The target is Csm2, a bacterial protein of type III-A CRISPR systems. The binding site is mostly helical, with an aromatic, nonpolar surface bordered by charged side chains and loops. The binder is a helical miniprotein of 77 residues.

Target sequence: MTERPAEPFRDRWARLSVCEQMANIGSEVGRGLNWRNKGNEDQSRKAVIRALDLLNLSLDTVRPFSRLKEFARLREALVDYFFESNQFASSEKLWRSYFDHFNYFARRNR

Starting binder: METLIEFLEEIEERDPERAIFILFLYIFLQQAFVAMLKRGEEPTFENFVRAVERKLPEDIREKFTEEELERIFEILA

Co-folded model of the target and the binder:
Amino acid sequence: MTERPAEPFRDRWARLSVCEQMANIGSEVGRGLNWRNKGNEDQSRKAVIRALDLLNLSLDTVRPFSRLKEFARLREALVDYFFESNQFASSEKLWRSYFDHFNYFARRNR
Amino acid sequence: METLIEFLEEIEERDPERAIFILFLYIFLQQAFVAMLKRGEEPTFENFVRAVERKLPEDIREKFTEEELERIFEILA
């Protein structure tokens, strides 16, 4: 047995760029959308809960404070779409496009 | 017609943090645009800005230039 305890996920998460964090959140949202399209609400709910857990971690680690408000508004919009009445009028196309932009900027070879 | 990526890459050349800020807020600008349409308002720049102010009252006009909002409006329209 030569393994050491791994670094806490919270610390690894906090070192990701905003675009990388949003790309990972978007991956879980995308899975939630895929499961919903297949009619599997249980798996959709589980994927979105993972996305919200990641978003909560971003809320706990975010700098600067002004971005805290933006993460909180994003969380509210996701909850509204997936679990409430969609009063903010989001759509599947809107969510996929939004997170795809973060994917682009996170993975672009520079 | 300019895409969001093209717009943001232009901003990024001078201010990478600004590009991320705009990208992050983009979803809320989209929501304001849709809310404008749902209220039966004509999709004009003036009506768009008013809708954004209803959505993000303490931030928008202080955080965006009019030119940035115009370009975002053209992307959304």

At the outset, the binder's first helix lies against the target's H101, Y104, F105 and R108. Its second helix crosses the site from the target's V18 and R67, past Y98 and F102, to F88 and L94. All structures and binding effects here are predictions from evaluating modelled interfaces, not measurements. Each step makes substitutions in the best binder so far, called the reference, and is compared with it.

The first step, F to M at position 28 in the second helix, leaves predicted binding about the same. Methionine rests against the target's R73 as the ring does, so this contact does not appear to need an aromatic group. The starting design remains the reference.

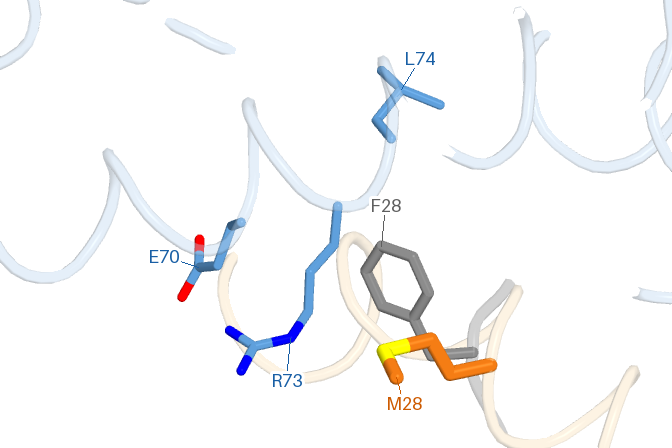
F to M at position 28 with the target's E70, R73 and L74; in close-ups the old side chain is gray, the new one orange and the target's residues blue. Dashes in these pictures mark polar contacts in a single prediction; only those that persist from model to model count as bonds in the text.

Changing L to I at position 25, also in the second helix, makes no appreciable difference to predicted binding. Leucine touches the target's E70, whereas isoleucine has no steady partner, and the binder's F24 picks up the target's R67. The leucine contact seems to contribute little, and the reference is unchanged.

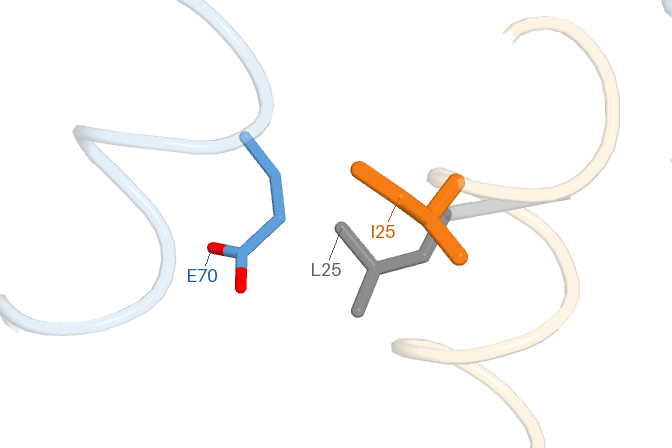
L to I at position 25, beside the target's E70.

With I to A at position 5 and F to H at position 24, the design is predicted to bind far worse, and no reliable bound arrangement emerges. In the reference, the binder's I5 lies against the target's H101 and Y104, while its F24 sits among the target's V18, M22, E70, F71, L74 and F102. Shrinking one side chain and making the other polar could each weaken nonpolar packing, but their effects cannot be separated. Neither is kept.

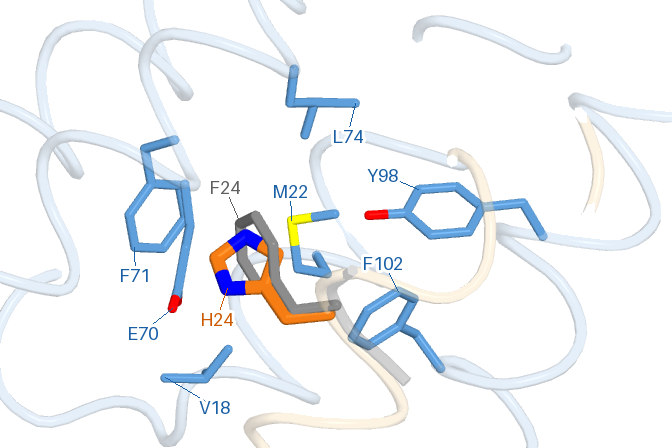
F to H at position 24, among the target's V18, M22, F71, Y98 and F102.

Substituting L to P at position 23 gives a far poorer predicted binder and is discarded. The leucine fits against the target's H101, F102 and F105; with proline, the binder cannot be placed with any certainty. Proline lacks the amide hydrogen needed for helical hydrogen bonding, so it probably distorts the second helix as well as removing that packing.

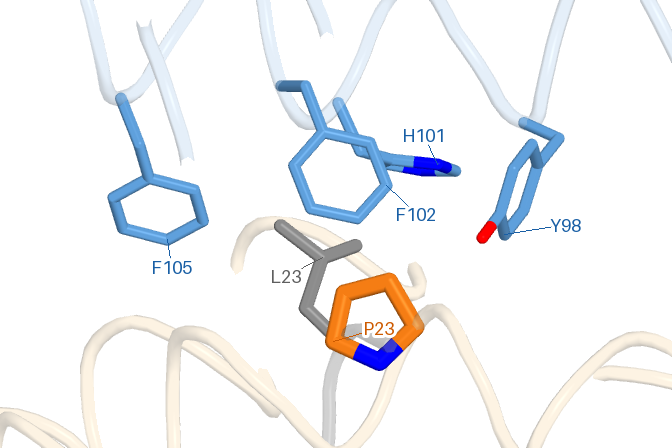
L to P at position 23, with the target's Y98, H101, F102 and F105.

On its own, I to S at position 5 is predicted to bind far worse. Where isoleucine leans on the target's H101 and Y104, serine only grazes them and F105. A small polar group probably cannot cover these rings, so the first helix loses an anchor. The reference keeps isoleucine.

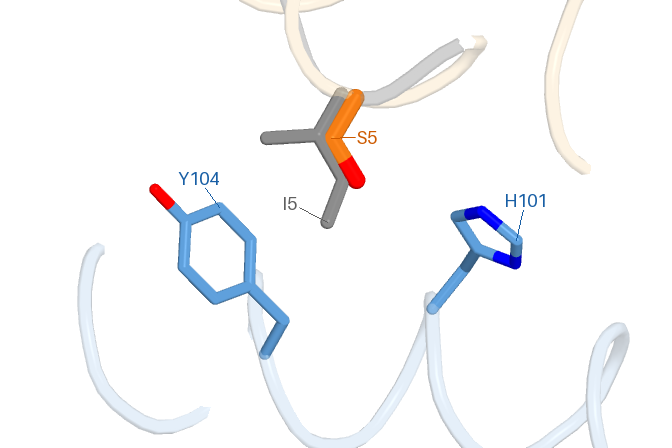
I to S at position 5, next to the target's H101 and Y104.

Pairing L to I at position 23 with K to R at position 38 yields a poorer predicted binder. Isoleucine retains the target's F102 and F105 but loses H101, while either residue at 38 merely brushes the target's A89. Branching next to the backbone may fit less well at 23, though the step does not isolate this. Both substitutions are dropped.

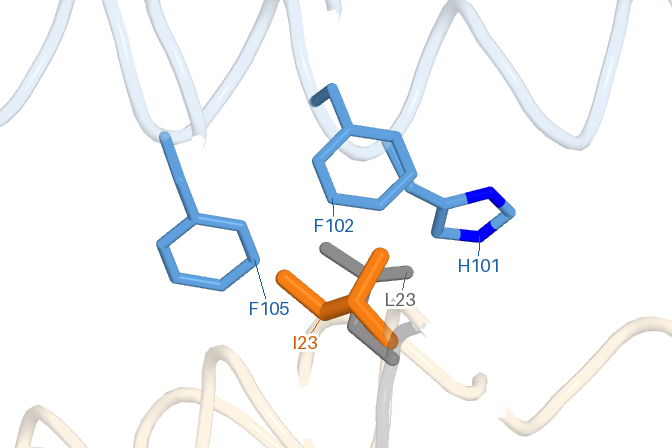
L to I at position 23, against the target's H101, F102 and F105.

The combination of I to S at position 5 and L to F at position 25 is predicted to bind far worse and is set aside. Serine makes only a glancing contact with the target's H101, and phenylalanine meets the target's E70 much as leucine does. Since the serine alone causes a large predicted loss, it is enough to explain this one.

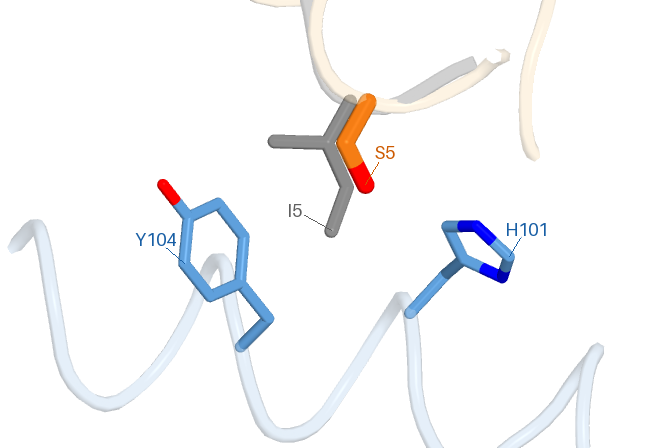
I to S at position 5, with the target's H101 and Y104.

Next, Q to M at position 31 in the second helix produces a far better predicted binder. Glutamine touches only the target's F88, but methionine also reaches S90 and L94, and the binder's F28 gains the target's A77. A flexible nonpolar chain likely suits the patch between the target's F88 and L94 better than an amide does. This design becomes the reference.

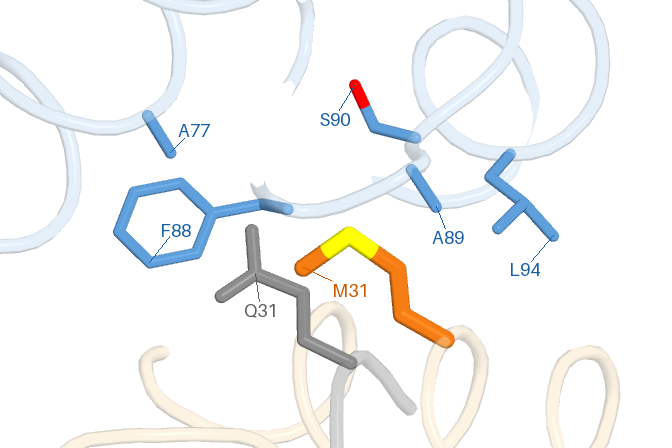
Q to M at position 31, near the target's A77, F88, S90 and L94.

After E to P at position 12 in the first helix, the design is predicted to bind far worse. The glutamate's salt bridge to the target's R108 disappears, proline finds no lasting partner, and the binder's E9 loses the target's F105. That neighbouring loss suggests the proline disturbs the helix, beyond removing a charge. The reference stands.

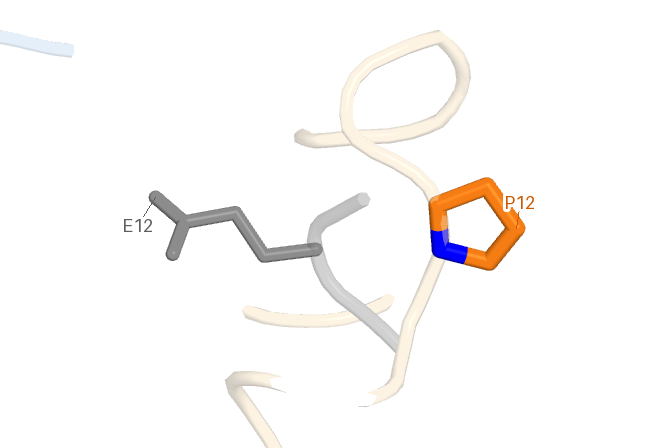
E to P at position 12, with the old binder laid onto the new pose and no target residue near enough to draw.

The design with F to M at position 24 is predicted to bind better and takes over as the reference. Both side chains contact the target's V18, M22, E70, F71 and F102, and the backbone hydrogen bond to the target's Y98 persists. The contacts therefore do not explain the gain, although a flexible chain may settle into this pocket more easily than a rigid ring.

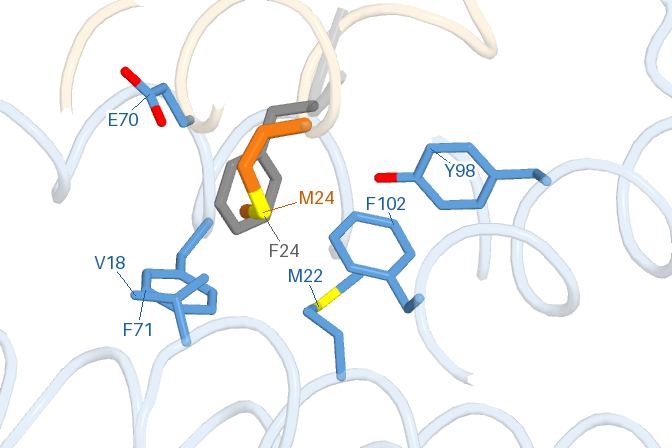
F to M at position 24, surrounded by the target's V18, M22, E70, F71, Y98 and F102.

Replacing M with K at position 31 makes a far poorer predicted binder. Lysine still touches the target's F88 and hydrogen bonds to its backbone, but gives up S90. The binder's M24 and F28 also lose the target's M22 and F88, respectively. The new bond apparently cannot pay for a charge in this largely nonpolar patch, and methionine stays.

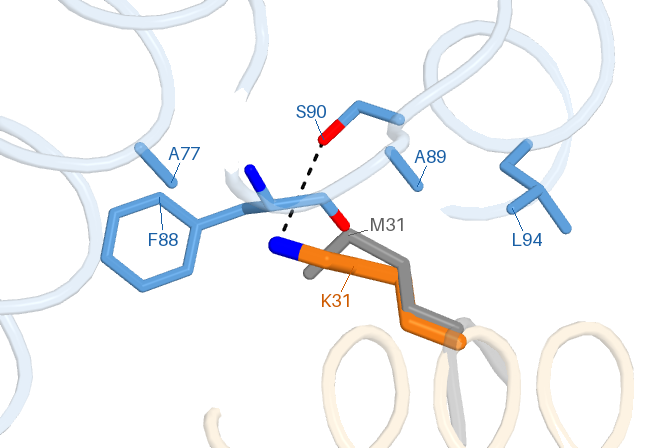
M to K at position 31, near the target's F88, A89, S90 and L94.

Together, L to F at position 23 and D to F at position 59 are predicted to bind worse. The ring at 23 meets the same target residues as leucine, while position 59, in the fourth helix, loses its salt bridge to the target's K69. The hydrogen bond from the binder's E9 to the target's Y104 also goes. Crowding, the lost charge pair or both could be responsible, and neither substitution is retained.

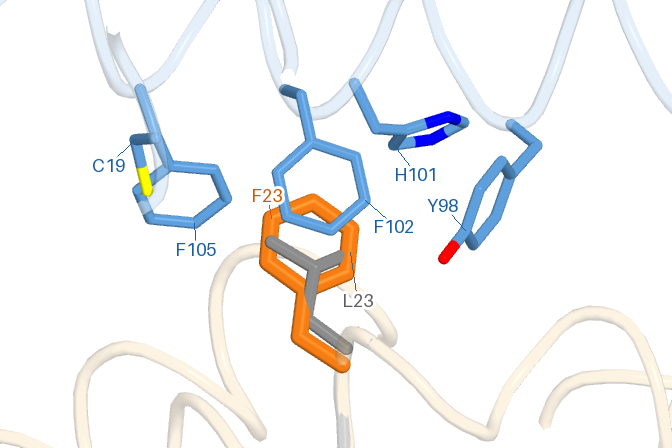
L to F at position 23, with the target's C19, H101, F102 and F105.

The step combining L to M at position 4 with L to N at position 25 gives a better predicted binder. Methionine keeps the first helix's contact with the target's H101, and asparagine just skims the target's E70, where leucine has no steady contact in this reference. Elsewhere, the binder's Q30 gains a hydrogen bond to the target's S97, and its E9 settles against the target's Y104. The binder may be seated slightly differently, but neither substitution can be credited alone. Both enter the reference.

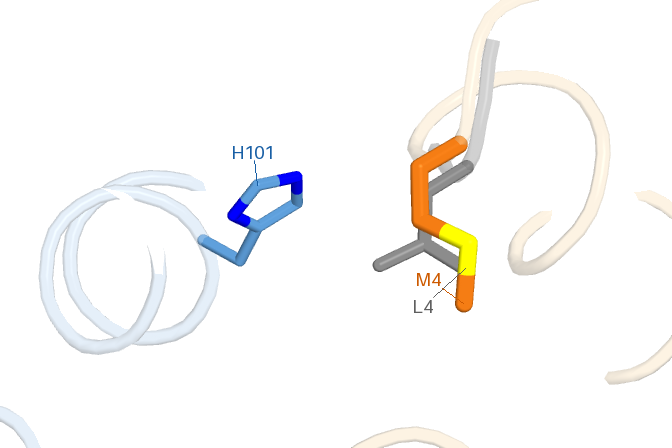
L to M at position 4, beside the target's H101.

With E to Y at position 12, predicted binding is essentially unchanged. Salt bridges to the target's R108 and R110 give way to packing against F105 and R108 and a hydrogen bond to N109, while the binder's E13 now pairs with the target's R108. The exchange seems even, suggesting that the earlier proline's problem is not simply lost charge. The reference retains glutamate.

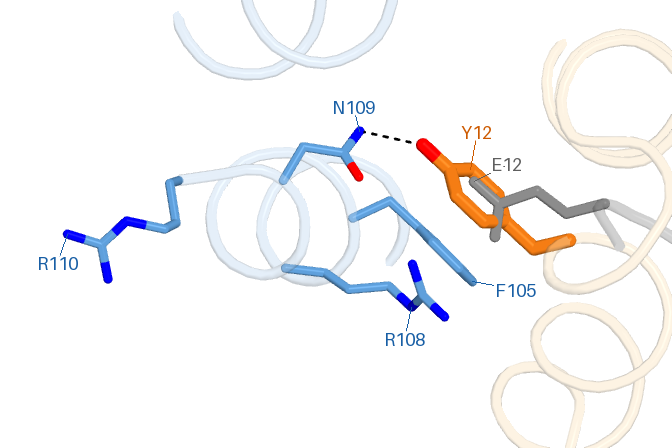
E to Y at position 12, with the target's F105, R108, N109 and R110.

A change of L to E at position 23 is predicted to bind worse and is not adopted. Glutamate touches the target's F102 and F105 and makes a hydrogen bond with the backbone of F102, but loses H101. The bond between the binder's Q30 and the target's S97 is lost too. A carboxylate among aromatic rings probably costs more in shed water than it recovers.

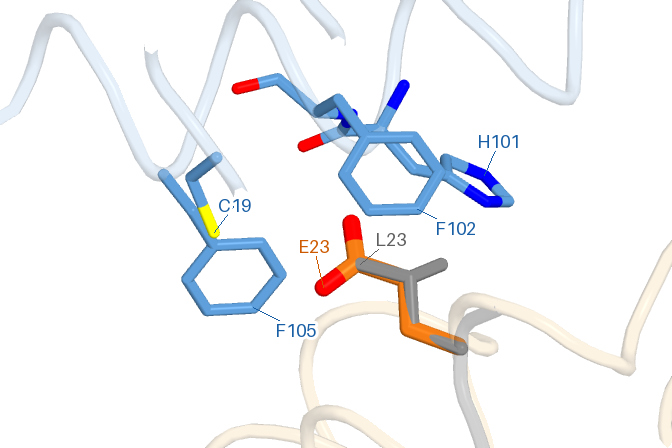
L to E at position 23, near the target's C19, H101, F102 and F105.

Reverting M to F at position 24 results in a poorer predicted binder, so methionine remains. The ring keeps the same target partners and adds R67, yet the binder's L23, Y26 and Q30 lose the target's F105, Y98 and S97, respectively. The bulkier ring may nudge the second helix out of place, consistent with the earlier preference for methionine.

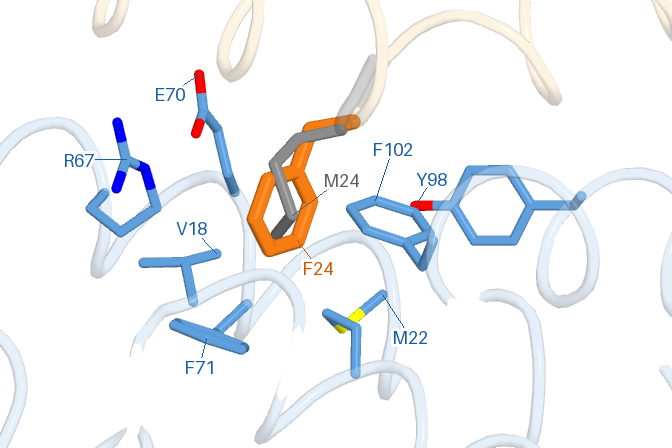
M to F at position 24, among the target's V18, M22, R67, F71, Y98 and F102.

The best design carries L to M at position 4, F to M at 24, L to N at 25 and Q to M at 31. It is predicted to bind far better than the starting design, and its interface is modelled with confidence.

Final binder: METMIEFLEEIEERDPERAIFILMNYIFLQMAFVAMLKRGEEPTFENFVRAVERKLPEDIREKFTEEELERIFEILA

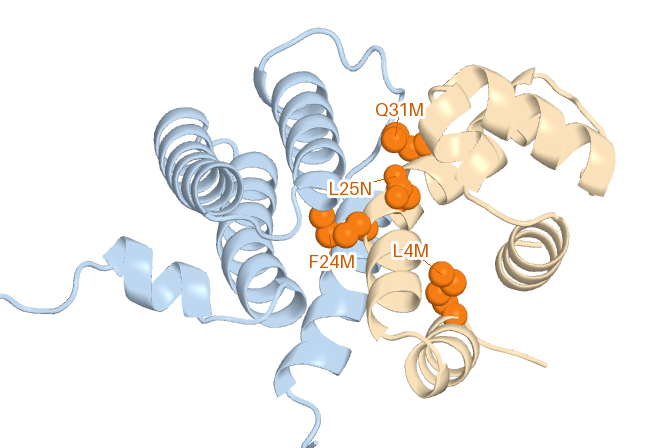
The whole final complex, with the target pale blue, the binder pale orange and side chains that differ from the start as orange spheres.

Against Csm2, the predictions favor two intact helices presenting nonpolar side chains. Binder position 5 calls for a substantial one, such as isoleucine, against the target's H101 and Y104. Leucine does best among those tried at 23, against the target's H101, F102 and F105. Methionine is preferred at 24, in the pocket formed by the target's V18, M22, F71 and F102, and at 31, beside the target's F88 and S90.

Binder positions 12, 25 and 28 allow some variation. The binder's E9, E12, E17 and D59 complement the target's surrounding arginines and lysine, though none is shown to be essential. The predictions argue against proline at 12 or 23, a small polar residue at 5, and charge at 23 or 31, even where it adds a hydrogen bond.